The target is the large ribosomal subunit protein bL17c from Haematococcus lacustris.

Target sequence: MMRHGNKVKHLGRPADQRKALIRGLVTQLLTHGAIRTTKIKAKVIRPFAEHMITLAKQGTLHARRQAMAFVYDKTLVGRLFEGVQERYGERNGGYTRIKTEPFLRRGDAAEMAIIELV

Starting nanobody binder, numbered sequentially along the chain: QVQLVESGGGLVQAGGSLRLSCAASGSKISRARTGWYRQAPGKQRELVAAIGIFGGIDYADSVKGRFTLSRDNAKNTVYLQMNSLKPEDTAVYYCNVHSDRDYWGQGTQVTVSS

This is the structural model for those sequences.
């Protein structure tokens, strides 16, 4: 089965493995501030990354527990919650930007993009 | 366009101190992972210290307790205070800003004599 009509084909994984991939990419994005990945993966992870930033702005124990359950690096969650107000305190949404690269990746012709934190 | 200007390198005796500065333009360092890497002759470039986008600082094990990274967002400048310098700290030190790509300064030589 090459297609399911949904994001599963573009990520190439069953739902559990897809969630693990998304969590990994979001963790890397929050660690480095920018990552290079396929355009499809960048669009898929964007809302999850922005949700983590929204949780950090809320700053409650419940929000922290949600972020801890999603982001693999627990030290990173601490840094995010402690630093979010300085970076995003006056911004409401729009925490990421996707820049599409002009050339396809060889081998599978994947469209590539950089997703970065604003 | 992003420009990084390093200063503060030089020759110093073992046990001495230097303070490196990196003034950035064309990018706000508060919005990017920013820090210092170094490269000794015949070796690969290695992380020395970097401040993350949310404020956490990572130090190489070899410099912990001796080097201090700081950032002045108003001056768009990152500093590396290097104390208790050792001959093995001899290298070219590069300022780095990581955003959509890595931006590098031209490097400043630090030489620690015995």

Every structure and outcome here is predicted by computation, not measured.

## Candidate 1

After F54->W, is the binder predicted to bind more or less avidly? More avidly, it seems.

The binder's F54, in CDR2, lies against target L30, R79, L80, G83, R87, Y88 and L117. Tryptophan keeps these contacts, reaches target I53 and V84, and hydrogen-bonds to the L30 backbone. Its larger ring, with an NH donor, probably suits this largely helical, hydrophobic pocket better. This design becomes the incumbent, the best so far.

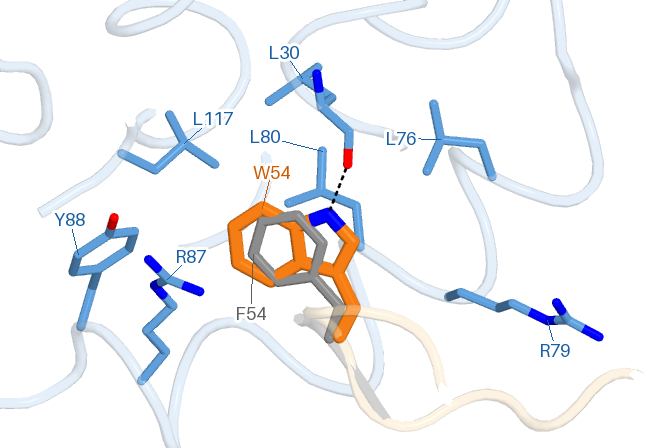
F54->W near target L30, L80, Y88 and L117, with the old side chain gray, the new one orange and target residues blue. Dashes in these pictures mark polar contacts in a single prediction; only those that persist from model to model count as bonds in the text.

## Candidate 2

With I53->L + I57->R, does the modelled binder become less sticky toward the target? Yes, less sticky.

Both mutations are in CDR2. Leucine meets target H32 and G33 just as isoleucine does, and position 57 only grazes target R79 either way. The contacts do not explain the loss, and the incumbent stays.

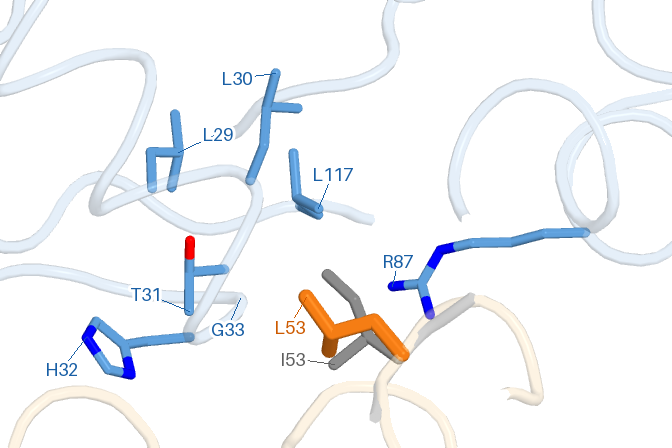
I53->L beside target H32, G33 and L117.

## Candidate 3

Is the R31->K + W54->F variant expected to bind less well than the incumbent? Yes, less well.

In CDR1, lysine all but gives up R31's contact with the like-charged target R87. Phenylalanine loses the hydrogen bond to target L30 and the packing against target I53, R79 and V84. Undoing the earlier gain at 54 is the likely cost, and neither mutation is kept.

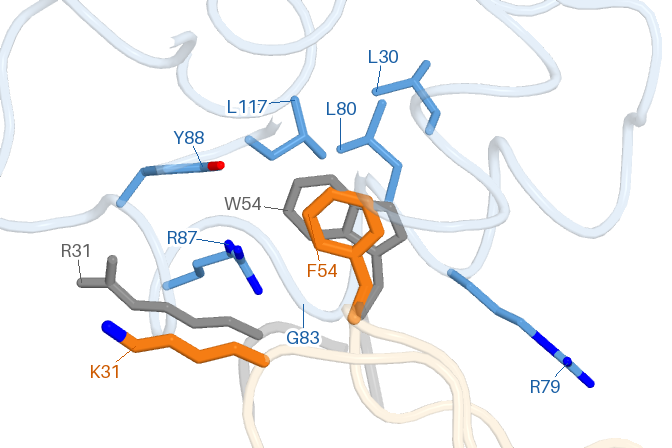
W54->F + R31->K with target L30, L80, R87 and Y88.

## Candidate 4

Does D100->S make this a weaker binder in the prediction? No, binding is about unchanged.

Aspartate and serine at this CDR3 position both rest against target I114. The negative charge apparently contributes little, and removing it is no help by itself. The incumbent stays.

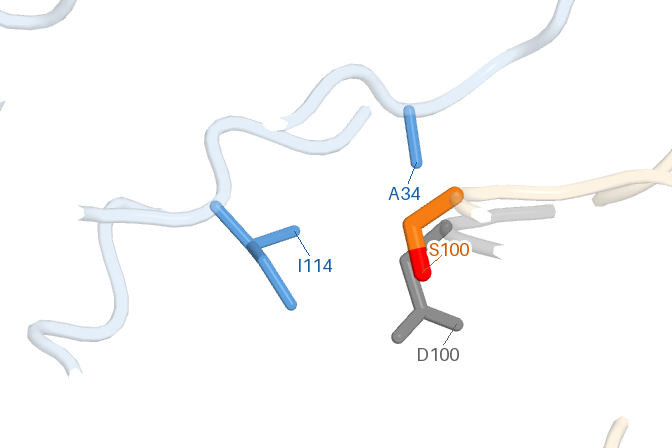
D100->S near target A34 and I114.

## Candidate 5

Is I53->F + W54->F a predicted gain, a loss or neutral for binding? Neutral.

Position 54 again loses its hydrogen bond to target L30. However, the binder's F53 trades target H32 for R87, Y88 and L117, keeps G33, and forms a backbone hydrogen bond with R87. These additions may offset the smaller ring at 54. The incumbent is retained.

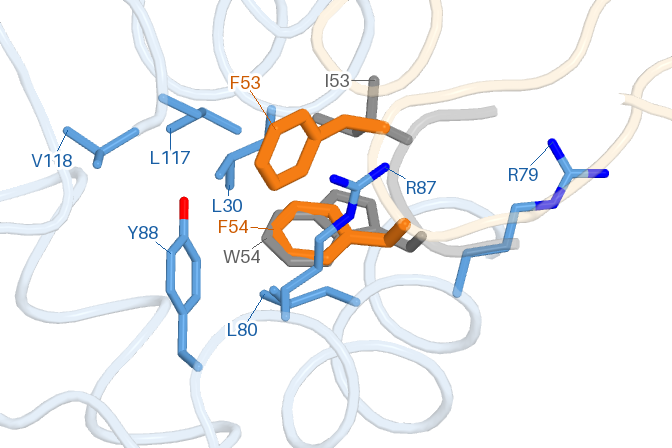
W54->F + I53->F among target L30, R87, Y88 and L117.

## Candidate 6

After S30->I + R33->N + W54->Y, is computed binding more or less avid? Far less avid, it seems.

In CDR1, I30 loses serine's faint contact with target R87, while N33 gains a hydrogen bond to the target T31 backbone. Tyrosine at 54 still bonds to target L30, but otherwise packs against only R79, L80 and L117. The binder's D58 also loses its salt bridge to R79. Thinner packing and the missing bridge may both contribute, and all three mutations are dropped.

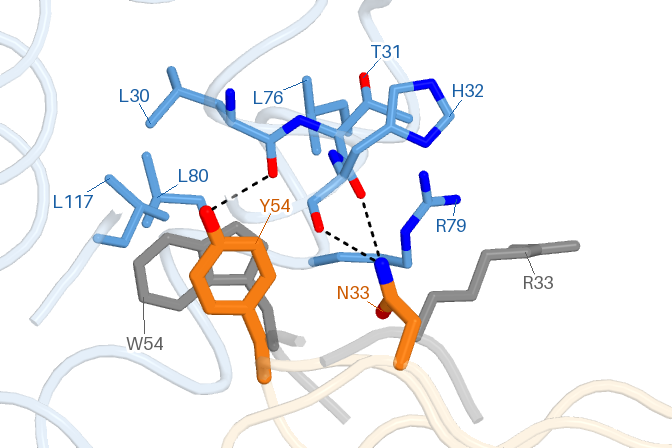
W54->Y + R33->N near target L30, T31, R79 and L80.

## Candidate 7

With R31->Y + H98->S, is the binder predicted to become less sticky? No, about equally sticky.

Tyrosine keeps the binder's contact with target R87 without the like charge. In CDR3, serine gives up H98's hydrogen bond and packing with target H32. The effects may cancel, or both may be small. The incumbent stays.

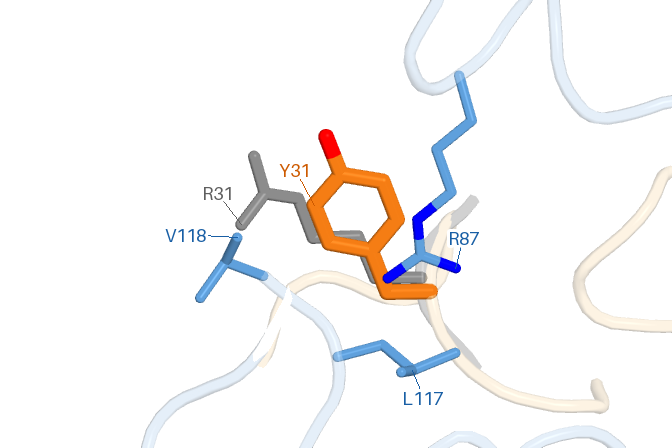
R31->Y beside target R87 and L117.

## Candidate 8

Does the S99->N + D100->I variant bind less well than the incumbent in the model? No, it binds far better.

Position 99 only brushes target H32 and A34, before and after. Isoleucine at 100 extends the contact from target I114 to A34 and I35, a nonpolar patch on the strands. Since serine there made no difference, added hydrophobic packing is a plausible cause, though N99 may share the credit. Both mutations pass into the new incumbent.

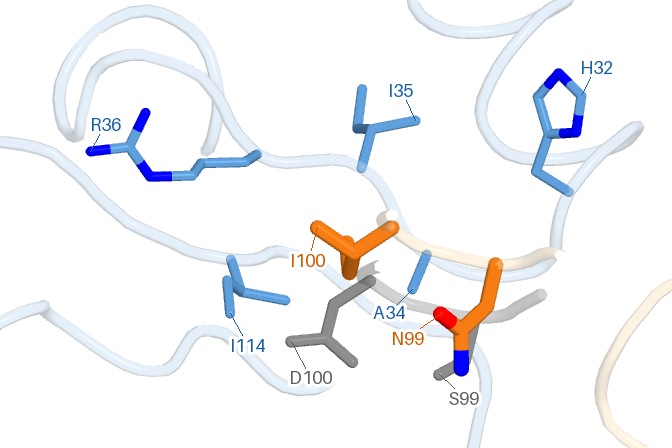
D100->I + S99->N by target H32, A34, I35 and I114.

## Candidate 9

Does S30->E + I57->Y + D58->G make this a weaker predicted binder? Yes, much weaker.

The binder's position 30 still barely reaches target R87, and Y57 loses a marginal contact with target R79. Glycine at 58 removes the CDR2 salt bridge to R79 and may loosen the backbone. That makes it the leading suspect, although it is not tested alone. The incumbent stays.

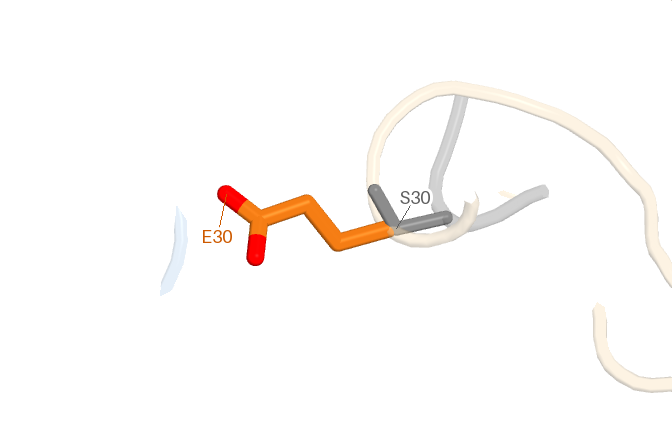
S30->E, with no target residue close enough to be drawn.

## Candidate 10

Is I53->L + W54->F a gain, a loss or neutral for modelled binding? A loss.

The binder's L53 adds target G33 and L117 to the existing H32 contact. Phenylalanine at 54, however, loses target L30, I53, V84 and Y88, along with the hydrogen bond. Leucine seemingly cannot make up for the emptier pocket, so the pair is discarded.

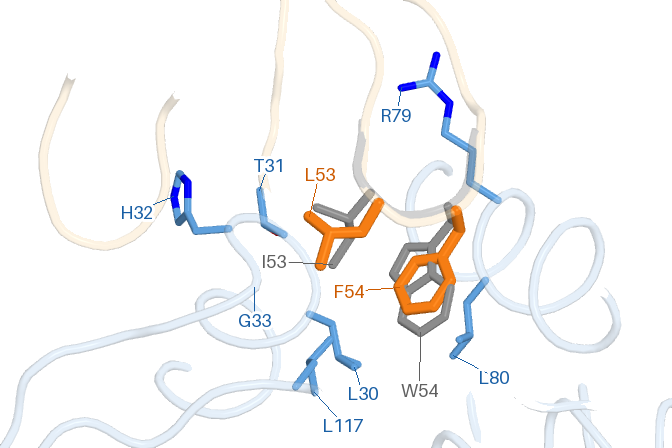
W54->F + I53->L near target L30, H32, G33 and L117.

## Candidate 11

After G56->R + I57->T + I100->F, is the binder expected to bind more or less avidly? Less avidly, it seems.

In CDR2, R56 gains a salt bridge to target E82 but presses against the like-charged R79, from which T57 withdraws. F100 keeps isoleucine's contacts and adds target R36, while the binder's H98 loses its hold on target H32. Repulsion or the loss of glycine's flexibility could outweigh the additions, but no single cause is isolated. The incumbent stays.

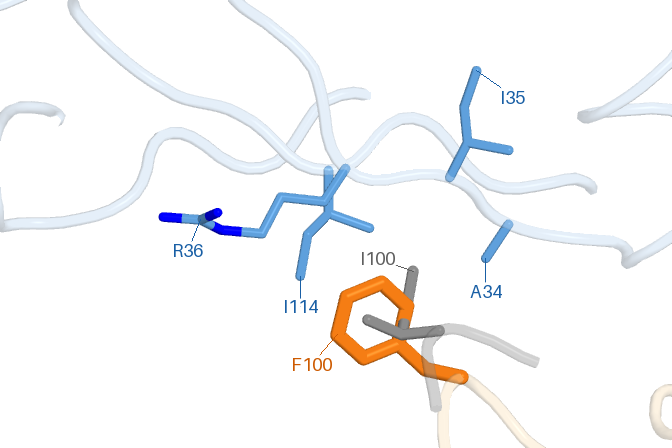
I100->F against target A34, I35, R36 and I114.

## Candidate 12

With S30->D + R31->W + D58->N, does the modelled binder become less sticky? Yes, less sticky.

The binder's D30 makes no lasting contact, and W31 replaces arginine's repulsion from target R87 and R97 with packing against E86 and R87. Uncharged N58 loses the salt bridge to target R79, and the binder's H98 parts from target H32. The result again suggests that the charge at 58 matters. None of these mutations is kept.

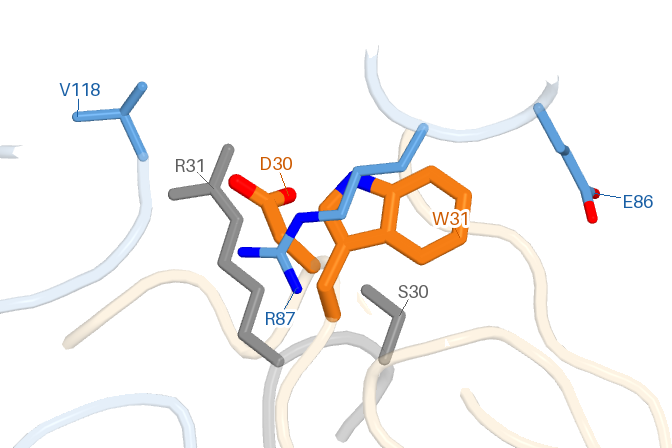
R31->W + S30->D near target E86 and R87.

## Candidate 13

Is the S30->N + I53->P + N99->Y variant predicted to bind less well than the incumbent? No, it binds better.

The binder's N30 and P53 each gain a backbone hydrogen bond with target R87, and proline shifts the packing at 53 from target H32 to G33 and L117. Y99 turns a glancing contact into packing on target A34 and hydrogen bonds to K99 and E116.

The binder's unchanged R31 also escapes the repulsion of R87, forming a salt bridge with E116 and a hydrogen bond to the L117 backbone. This polar network probably outweighs the hydrogen bond that the binder's H98 loses. The three mutations share the credit and enter the new incumbent.

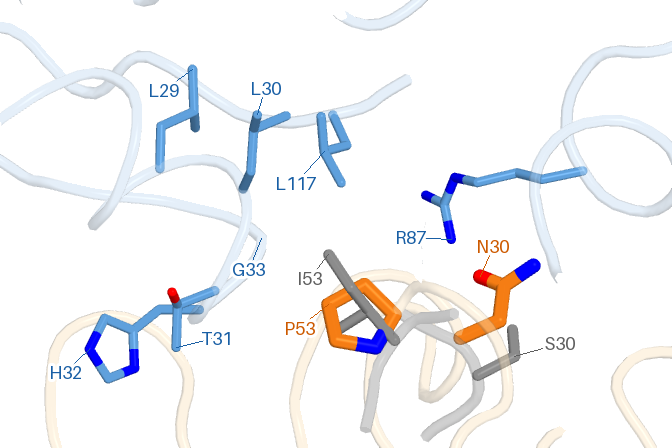
I53->P + S30->N with target H32, G33, R87 and L117.

## Candidate 14

Does I100->V weaken the computed binding? No, it is about unchanged.

The shorter side chain loses target I35 but still covers A34, R36 and I114. A smaller branched, nonpolar residue is apparently enough here. The incumbent keeps I100.

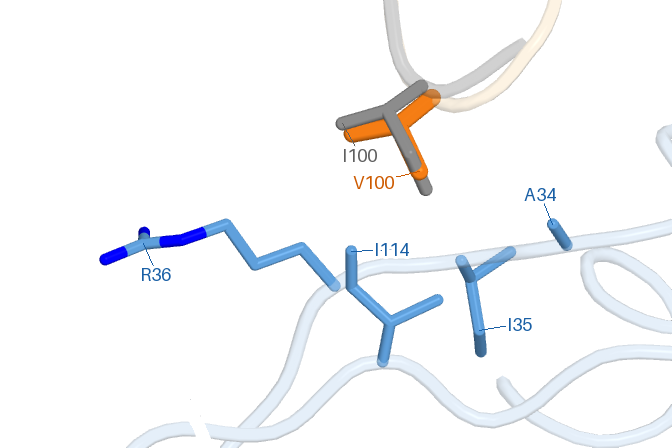
I100->V beside target A34, I35, R36 and I114.

## Candidate 15

Is W54->R + G56->V a predicted gain, a loss or neutral? A large loss.

The variant has no reliable bound arrangement, so its contacts cannot be read. Arginine would bring a positive charge into a hydrophobic pocket edged by target R79 and R87, and valine may strain CDR2 where glycine sat. Both mutations are dropped.

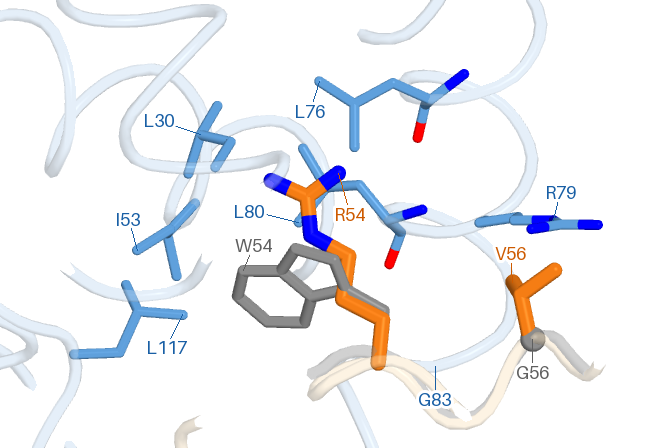
W54->R + G56->V laid onto the incumbent's pose, near target L30, R79, L80 and L117.

## Candidate 16

After R31->K, does the binder bind more or less avidly in the model? Apparently neither; binding looks unchanged.

Lysine keeps the packing and salt bridge with target E116, still near the like-charged R97, but loses the hydrogen bond to the L117 backbone. That bond seems dispensable. The incumbent keeps R31.

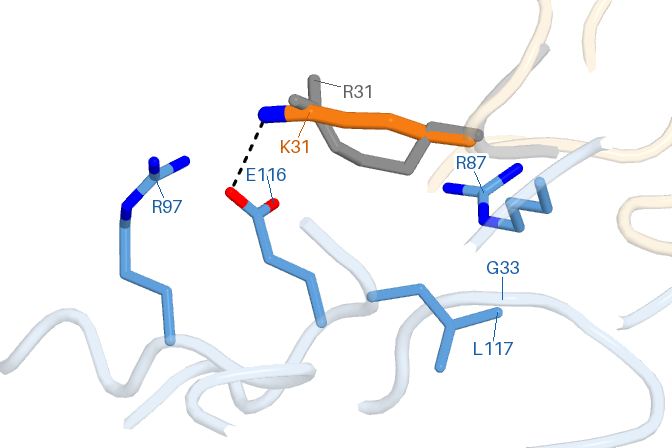
R31->K near target R97, E116 and L117.

## What the predictions favor

Candidate 13 is the best overall, with a confidently modelled interface and far better predicted binding than the start. Its net mutations are S30->N + I53->P + F54->W + S99->Y + D100->I.

Final sequence: QVQLVESGGGLVQAGGSLRLSCAASGSKINRARTGWYRQAPGKQRELVAAIGPWGGIDYADSVKGRFTLSRDNAKNTVYLQMNSLKPEDTAVYYCNVHYIRDYWGQGTQVTVSS

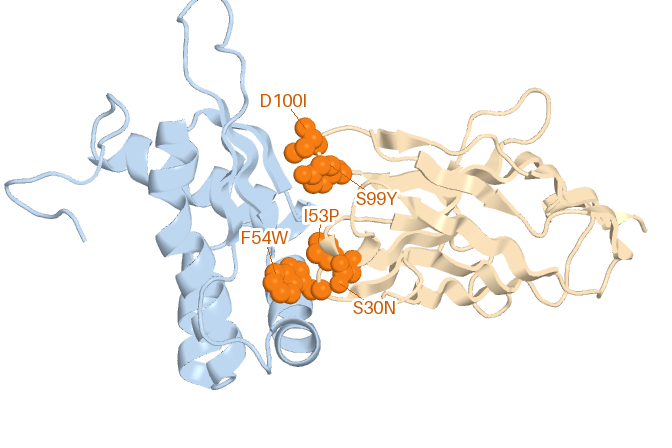
The whole final complex, with the target pale blue, the binder pale orange and side chains that differ from the start as orange spheres.

The predictions favor tryptophan at binder position 54, filling the pocket around target L30, L80, V84, Y88 and L117 and bonding to the L30 backbone. They also favor a nonpolar residue at 100, isoleucine or valine, against target A34 and I114, and aspartate at 58 opposite target R79, though the evidence for 58 comes only from combined mutations.

Around this core, the binder's N30 and P53 engage target R87, and Y99 reaches target K99 and E116; these three are supported as a group. In that setting, either arginine or lysine at 31 pairs with E116.

The models argue against a smaller ring at 54 without compensating contacts, a positive charge in that pocket, and giving up the salt bridge at 58. Replacing the binder's G56 and putting leucine at 53 also appear only in poorer designs, though always alongside other mutations.